# Designing a minibinder for methylated-DNA--protein-cysteine methyltransferase

The target is methylated-DNA--protein-cysteine methyltransferase.

Target sequence: MQICYEDIETGVGPLRVGVHEDGRLVRTFFLRGRHKCDMTPDWADAMPDGAARRVAAQLCEYFAGERRSFDLPLDLQGSPFQNKVWRALLDVPFGETASYGDIARRIGAPGLARAVGRANATNPIPVVVPCHRIVGSDRSLTGYGGGLHIKRYLLELEGVLPGTLFSHCG

Starting binder sequence: MSEKSLELFKKVSDEILELLEKGDEEEAKNKSVDLMFDILEKNPDMSPEQFVKEMLKVARENGFGKDLSDEELIDMIFN

Here is the predicted structure of the unmutated complex.
């Protein structure tokens, strides 16, 4: 199935959005992220009226502070355990957080917080599937596949962390 | 569980318990999670809860965690 893409400007650099011909969102990734992916050689530029542009529009609204939830069909490609974790993430609302243990309990696997962290780090559709909303102590952010600065940016945008225009790296 | 998966499960479970007894806790926990992902991928009818039950069974059969509750043993092996 052909994947079309659109790039969206964000406060932490471009986010690439990959959408199937049938309109399902299959992948997002930050081009300057920690796990930068070079797996788009077969992707085509988005059509002017195509699904990728419609998906990108919702993401643009989110980054502009105008949207707090997404109405997008998803193609979550992973193991059954990964999918349980990722679908549980979808239930964590904008501006709220959950611990790895909370997610483990929600999927019926209490005591598997480490496994949840592993699944969270492999989330193929960050932002829309809100892996940034799983938090613990500040040093437990290592499970975010896009890098800690991106996770902090998203949490600041959502009001979880103090909303500042501070852009300096420490 | 398939014959190959059962053989892998038994071998790696023994390695995990050895690591725990040596005090190599982080390596043991990472190995347990790795094993779980591998077994569940190859055995789609098995749930994470069923996998945990099998690991606890192996630990108890080897006399590991005699004074620990199931919750404490799960935490030691996986968390």
């Amino acid at each position: 199935m052909q994947i079309c893409y659109e790039d969206i400007e964000t406060g932490v650099g471009p986010l690439r959005v990959g959408v199937h011909e049938d309109g399902r969102l299959v992948r997002t990734f930050f081009l300057r992220g920690r796990h930068k992916c070079d797996m788009t050689p077969d992707w085509a530029d988005a059509m002017p009226d195509g699904a990728a542009r419609r998906v990108a529009a919702q993401l643009c609204e989110y980054f502009a502070g105008e949207r707090r939830s997404f109405d997008l069909p998803l193609d979550l490609q992973g193991s059954p355990f990964q999918n349980k974790v990722w679908r549980a993430l979808l239930d964590v609302p904008f501006g709220e957080t959950a611990s790895y243990g909370d997610i483990a309990r929600r999927i019926g696997a209490p005591g598997l917080a480490r496994a949840v962290g592993r699944a969270n780090a492999t989330n193929p559709i960050p932002v829309v599937v809100p892996c940034h909303r799983i938090v613990g102590s500040d040093r437990s952010l290592t499970g975010y596949g896009g890098g800690l600065h991106i996770k902090r940016y998203l949490l600041e945008l959502e009001g979880v962390l103090p909303g500042t225009l501070f852009s300096h790296c420490g | 569980m398939s014959e190959k998966s059962l053989e892998l499960f038994k071998k790696v479970s023994d390695e995990i318990l050895e690591l725990l007894e040596k005090g190599d806790e982080e390596e043991a926990k990472n190995k347990s999670v790795d094993l779980m992902f591998d077994i569940l991928e190859k055995n789609p009818d098995m749930s994470p809860e069923q996998f945990v039950k099998e690991m606890l069974k192996v630990a108890r059969e080897n006399g590991f965690g005699k004074d620990l509750s199931d919750e404490e043993l799960i935490d030691m092996i996986f968390n």

Every structure and binding outcome described here comes from computation, not from experiment.

## The binder's C-terminus and helix 2

The binder's last residue, N79, rests on target G111 and hydrogen-bonds to the backbone of target A113 and R114. What does N79D do?

Predicted binding is essentially unchanged, so the starting design remains the current lead. Aspartate keeps the G111 contact but loses both hydrogen bonds, which suggests that they add little here.

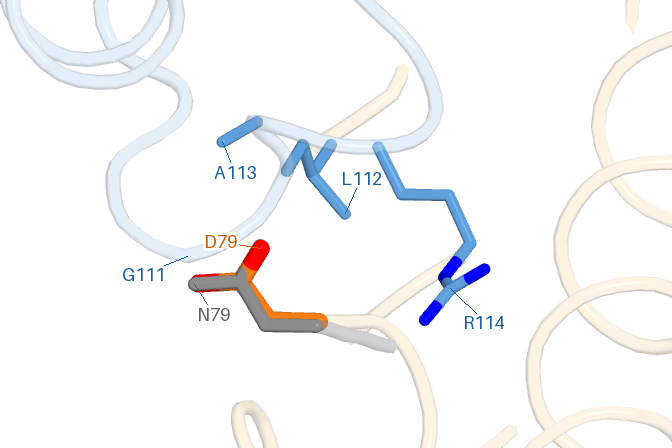
N79D beside target G111, A113 and R114, with the old side chain in gray, the new one in orange and target residues in blue. In every panel, a dashed line is a polar contact in that particular model; the description keeps to bonds found in a majority of the models.

In helix 2, binder F37 lies against target F81, A115 and R118. How does F37M fare?

Computed binding goes up, and this mutant becomes the current lead. Methionine keeps target F81 and R118 and trades A115 for Q82 and A119. Binder N30 gains a hydrogen bond to target R118 and binder L40 reaches target F81, while binder N79 loses its bonds to the target backbone. A flexible nonpolar chain may let the helix settle better than a rigid ring does.

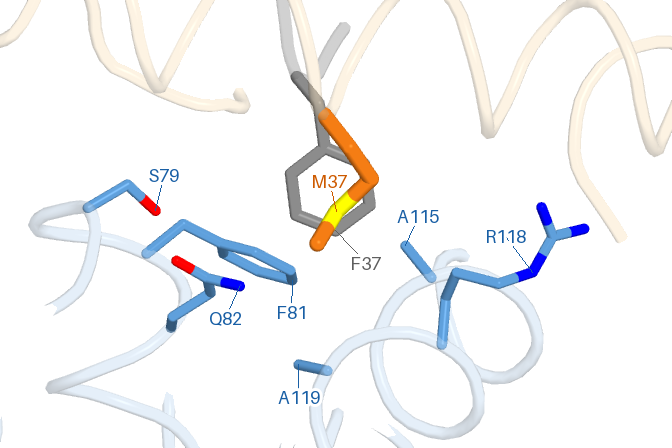
F37M among target F81, Q82, A115, R118 and A119.

Binder K29 leans on target R114 despite their like charges, and binder D34 forms a salt bridge with target R118. What follows from K29D/D34Y?

Predicted binding is greatly reduced, and the mutant cannot be placed reliably on the target. Losing the salt bridge may outweigh any relief of repulsion, though neither mutation is tested alone.

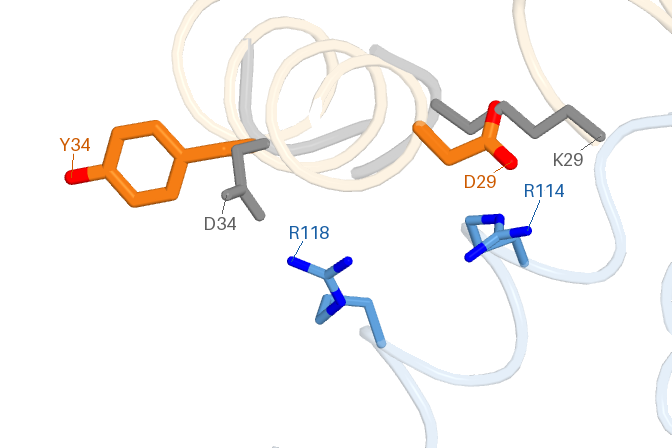
K29D/D34Y laid onto the earlier design's pose, near target R114 and R118.

## The nonpolar surface around target F81 and L112

Binder V52, in helix 3, touches target L112. What is the effect of V52L?

Computed binding goes down sharply. Leucine still touches L112, binder P48 reaches target A109, and binder N79 bonds to the backbone of target G111 and A113. However, binder N30 and M37 lose target R118 and A119, respectively. The longer side chain may nudge helix 2 out of its best fit.

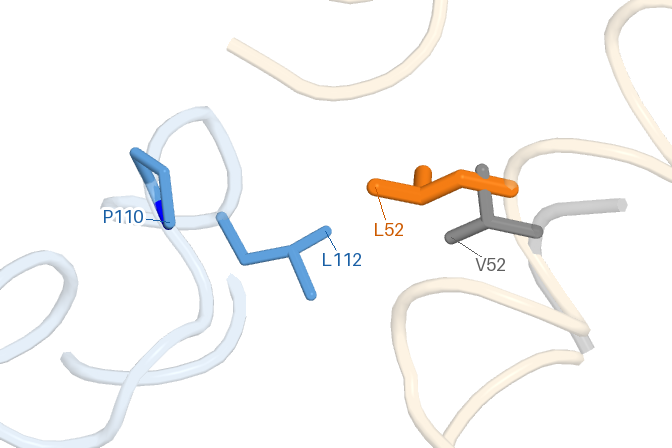
V52L next to target P110 and L112.

Binder L40 and P48 both sit against target F81. What happens with L40A/P48A?

The result is a large drop in predicted binding. The binder docks differently, with its A40 making no lasting contact and its A48 meeting target A109. Trimming both side chains probably leaves too little surface to hold F81.

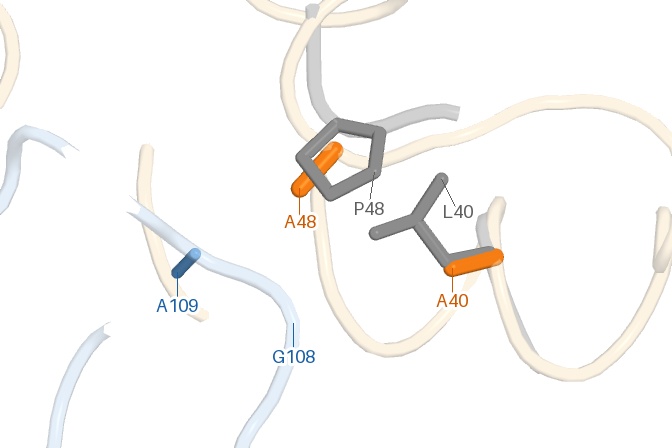
L40A/P48A near target G108 and A109, with the old binder laid onto the new pose.

Binder V33 contacts target R114, A115 and R118, and binder D34 pairs with that last arginine. Binder M37 spans target F81, Q82, R118 and A119, while binder E49 grazes target G108. How does V33Q/D34E/M37S/E49Y compare with the current lead?

Its computed binding is far lower, and no dependable docking emerges. Making two central nonpolar residues polar is a plausible cause, but the four mutations cannot be separated.

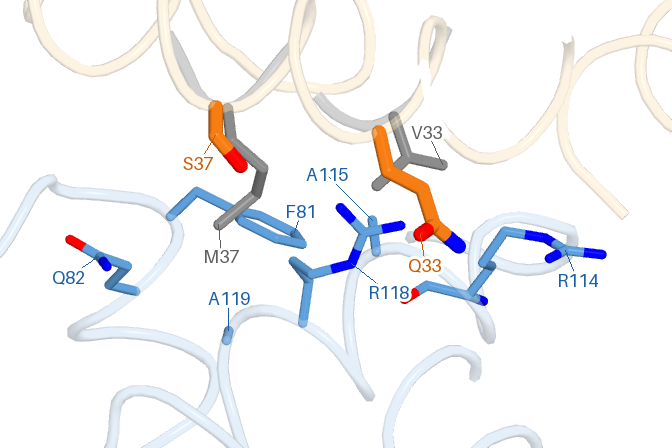
M37S and V33Q laid onto the earlier design's pose, facing target F81, R114, A115 and R118.

In helix 4, binder F78 rests on target L112. What does adding a hydroxyl through F78Y do?

It greatly reduces predicted binding and leaves the binder's placement uncertain. A hydroxyl is costly to bury without a hydrogen-bond partner, which may be the difficulty beside a leucine.

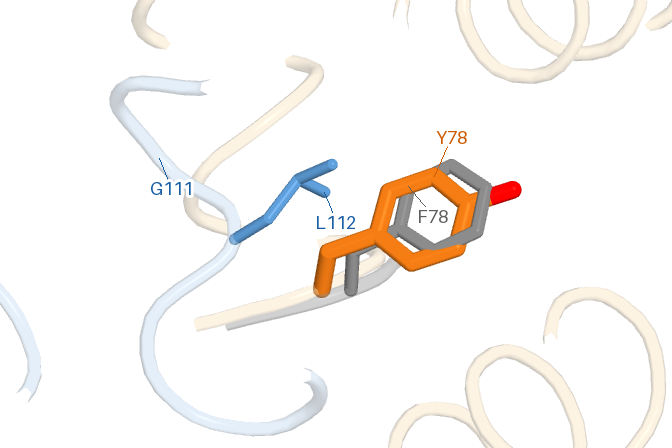
F78Y beside target G111 and L112.

## The C-terminus, the arginine contacts and the rim

Binder L8, M46 and M76 make no consistent target contact, and binder N79 now touches only target G111. What comes of L8K/M46F/M76K/N79D?

Predicted binding is improved, and all four mutations pass into the current lead. Binder D79 keeps G111 and gains a backbone hydrogen bond with target R114, while binder M36 loses target F81. The other three new residues stay off the target, and this mutant alone cannot show which mutation matters.

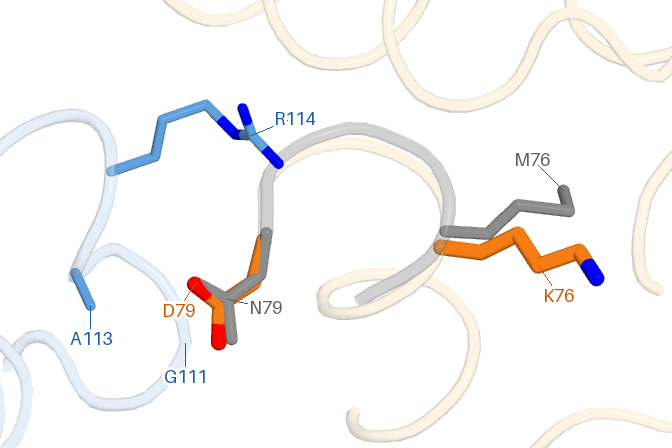
N79D and M76K, shown with target G111, A113 and R114.

With binder D79 touching target G111 and bonded to target R114, what does the reversal D79N do?

Computed binding goes down, so aspartate stays. Asparagine keeps the backbone bond but loses G111. A negative charge near R114 may help, although the earlier neutral result for N79D suggests that the benefit depends on the rest of the binder.

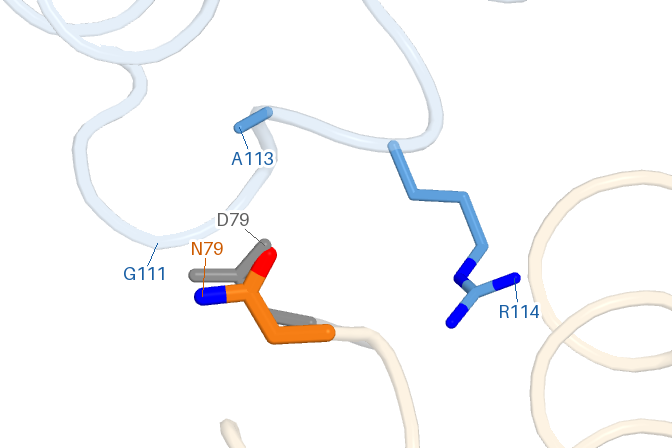
D79N beside target G111, A113 and R114.

Binder E26 forms a salt bridge with target R114, and binder N30 hydrogen-bonds to target R114 and R118. At the rim, binder E41 brushes target S79, and binder E49 brushes target K84 and G108. How does E26Q/N30V/E41D/E49I fare?

Predicted binding falls steeply, with no trustworthy model of the complex. Glutamine lacks the charge and valine the hydrogen-bonding group, so the likeliest explanation is that the arginines lose their partners. The rim mutations may also contribute.

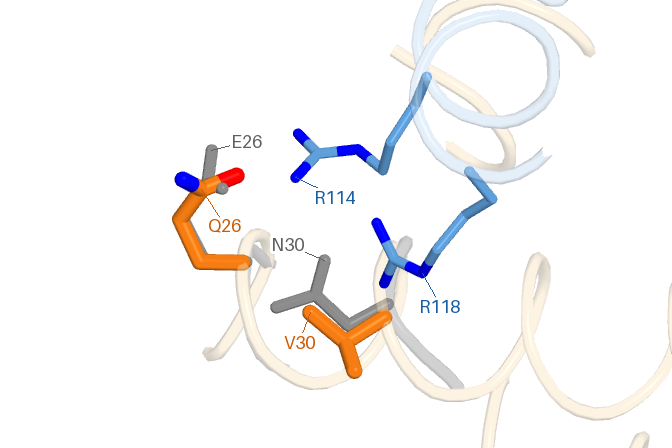
N30V and E26Q laid onto the earlier design's pose, beside target R114 and R118.

Binder K29 still lies against the like-charged target R114, and binder F78 against target L112. What results from K29Y/F78Y?

Computed binding goes far down, and the mutant finds no well-defined position. F78Y did the same alone in an earlier background and could account for this, so little can be concluded about K29Y.

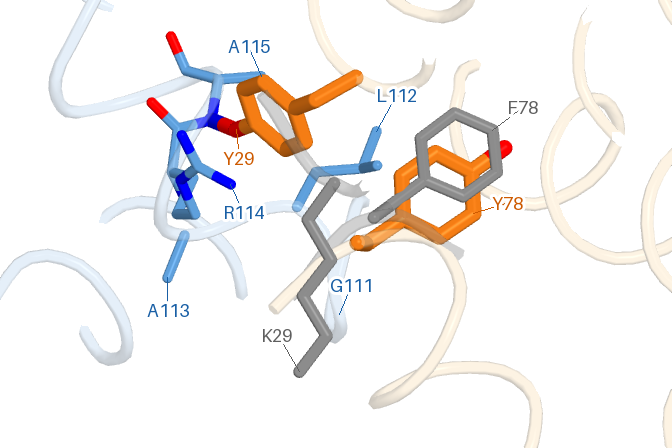
K29Y/F78Y with the target stretch from G111 to A115.

Binder E41 only skims target S79, while binder P44, in a loop, contacts target P80. What is the effect of E41L/P44T?

Predicted binding stays about the same, and the current lead is kept. Leucine sits more fully against S79 and threonine retains P80, so this rim appears tolerant of change.

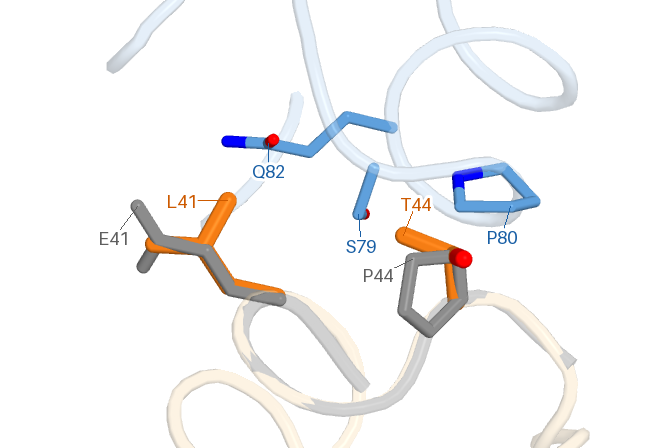
E41L/P44T near target S79, P80 and Q82.

## Helix 4 and the central contacts

Binder F78 meets target L112, and binder D79 meets target G111 and R114. What happens with F78M/D79W?

There is a large reduction in computed binding. Binder M78 leaves L112 and makes a backbone hydrogen bond to R114. Binder W79 covers G111 and L112, and binder P48 also reaches L112. These contacts apparently do not replace the lost packing at position 78, the lost charge at 79, or both.

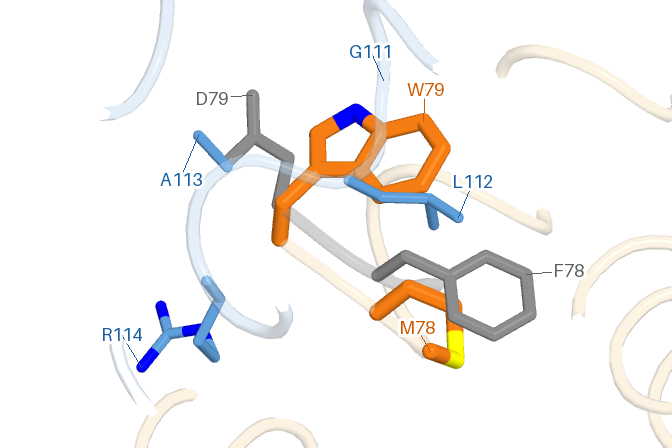
F78M/D79W against target G111, L112, A113 and R114.

Binder M37 now contacts target F81, R118 and A119, binder V52 touches target L112, and binder D79 meets target G111 and R114. Binder L56 has no regular target partner. How does M37Y/V52R/L56I/D79N compare?

Predicted binding is much reduced. Binder Y37, R52 and N79 all hydrogen-bond to the target backbone, while I56 stays off the target. Yet binder positions 36 and 52 lose target L112, and binder N30 loses target R118. The added hydrogen bonds seem a poor exchange for those contacts, and D79N is already unfavorable alone.

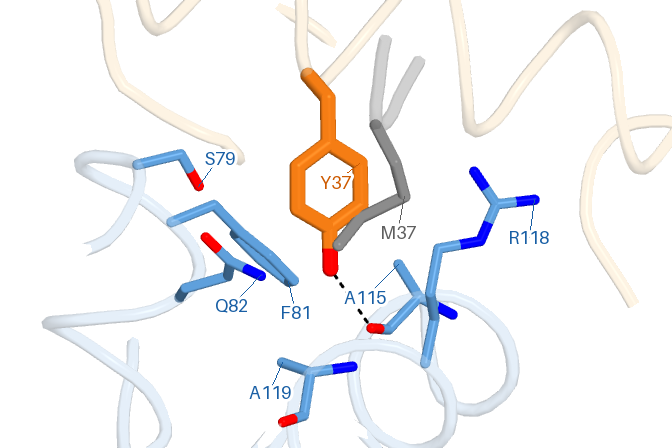
M37Y among target F81, Q82, A115, R118 and A119.

Binder P48 lies on target F81, and binder F78 on target L112. What does P48A/F78L do?

Computed binding goes up, making this mutant the current lead. Both smaller residues keep their partners, binder M36 gains target F81 and A115, and binder M37 regains target Q82. Less bulk, still nonpolar, may let helix 2 sit closer, though neither mutation can be credited separately.

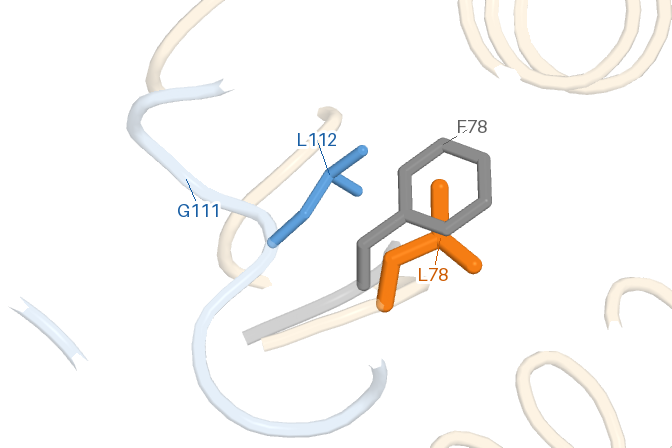
F78L beside target G111 and L112.

Binder V33 nestles among target R114, A115 and R118, and binder M36 among target F81, L112 and A115. What follows from V33E/M36F?

Predicted binding drops heavily, and no reliable arrangement is found. Despite the nearby arginines, position 33 may need a compact nonpolar group, a reading that also fits the mutant containing V33Q. A ring at position 36 could also crowd the interface.

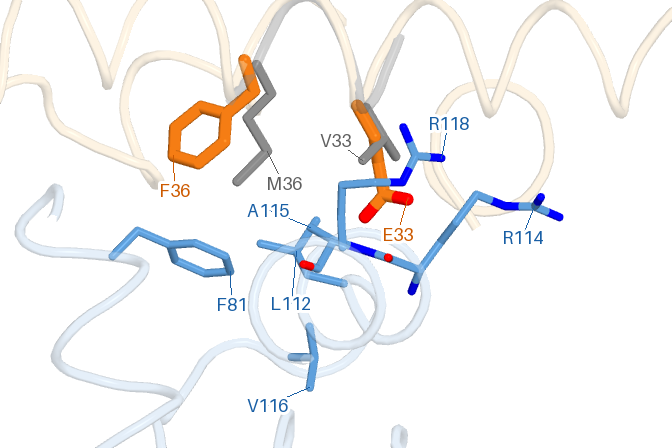
V33E/M36F laid onto the earlier design's pose, facing target F81, L112, R114, A115 and R118.

Binder M37 and L40 share target F81, with the methionine also reaching target Q82, R118 and A119. Binder I74 and D79 share target G111, with the aspartate also bonding to the backbone of target A113. How does M37V/L40Y/I74T/D79E fare?

Computed binding is far weaker. The binder shifts, and its Y40 contacts target F81, A109 and L112 and bonds to the backbone of target I107. Binder V37 keeps only F81, binder T74 loses steady contact, and binder E79 just grazes target R114. The tyrosine may displace a binder that has lost other supports, but no single mutation can be blamed.

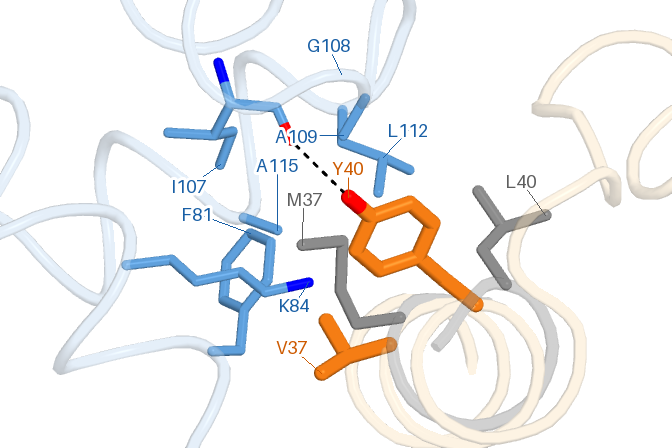
L40Y and M37V near target F81, I107, A109 and L112, with the old binder laid onto the new pose.

Binder M37 spans target F81, Q82, R118 and A119, and binder A48 touches target F81. What happens when M37F/A48P restores their starting residues?

Predicted binding is sharply reduced. Phenylalanine trades target Q82 for A115, and proline keeps F81. Binder N30, M36 and L40 lose target R118, A115 and F81, respectively. The N30 and L40 contacts first appeared with F37M, which supports the idea that methionine helps its neighbors fit, though proline may share in the loss.

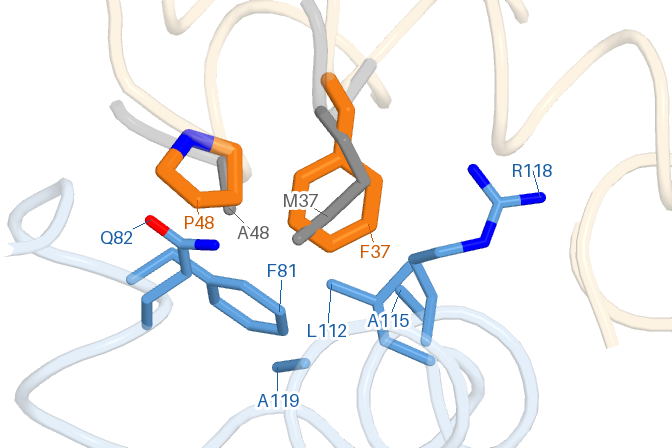
M37F/A48P with target F81, Q82, L112, A115, R118 and A119.

## The whole interface

The best design overall comes from the P48A/F78L mutant and carries L8K/F37M/M46F/P48A/M76K/F78L/N79D. Its predicted binding is far better than that of the starting design, and its interface is modelled with confidence.

Final binder sequence: MSEKSLEKFKKVSDEILELLEKGDEEEAKNKSVDLMMDILEKNPDFSAEQFVKEMLKVARENGFGKDLSDEELIDKILD

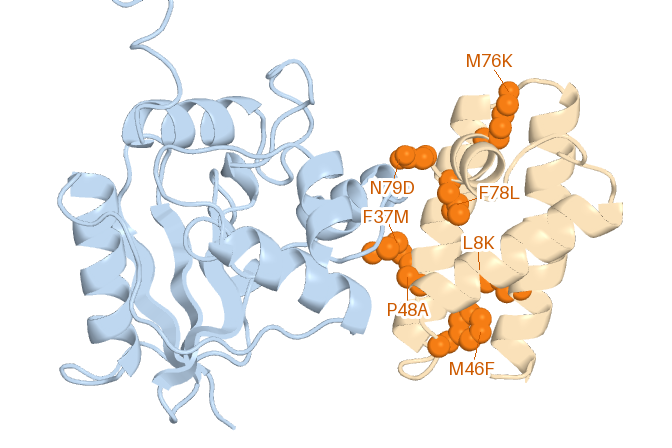
The final complex, with the target in pale blue, the binder in pale orange and side chains that differ from the start as orange spheres.

The predictions favor a binder that covers target F81, L112 and A115 with well-sized nonpolar side chains. On the binder, that means compact V33 and V52, flexible M36 and M37, leucines at 40 and 78, and a small residue at 48, with I74 resting on target G111. They also favor polar partners for target R114 and R118: salt bridges from binder E26 and D34, and hydrogen bonds from binder N30. Aspartate at binder position 79 helps in the later background, while rim positions 41 and 44 appear more forgiving.

The predictions disfavor tyrosine at binder position 78, a larger residue at 52 and an aromatic ring at 37. Evidence from combined mutations also argues against making position 33 polar, replacing L40 or removing the arginines' partners. Extra hydrogen bonds do not appear to compensate for disturbing the nonpolar fit.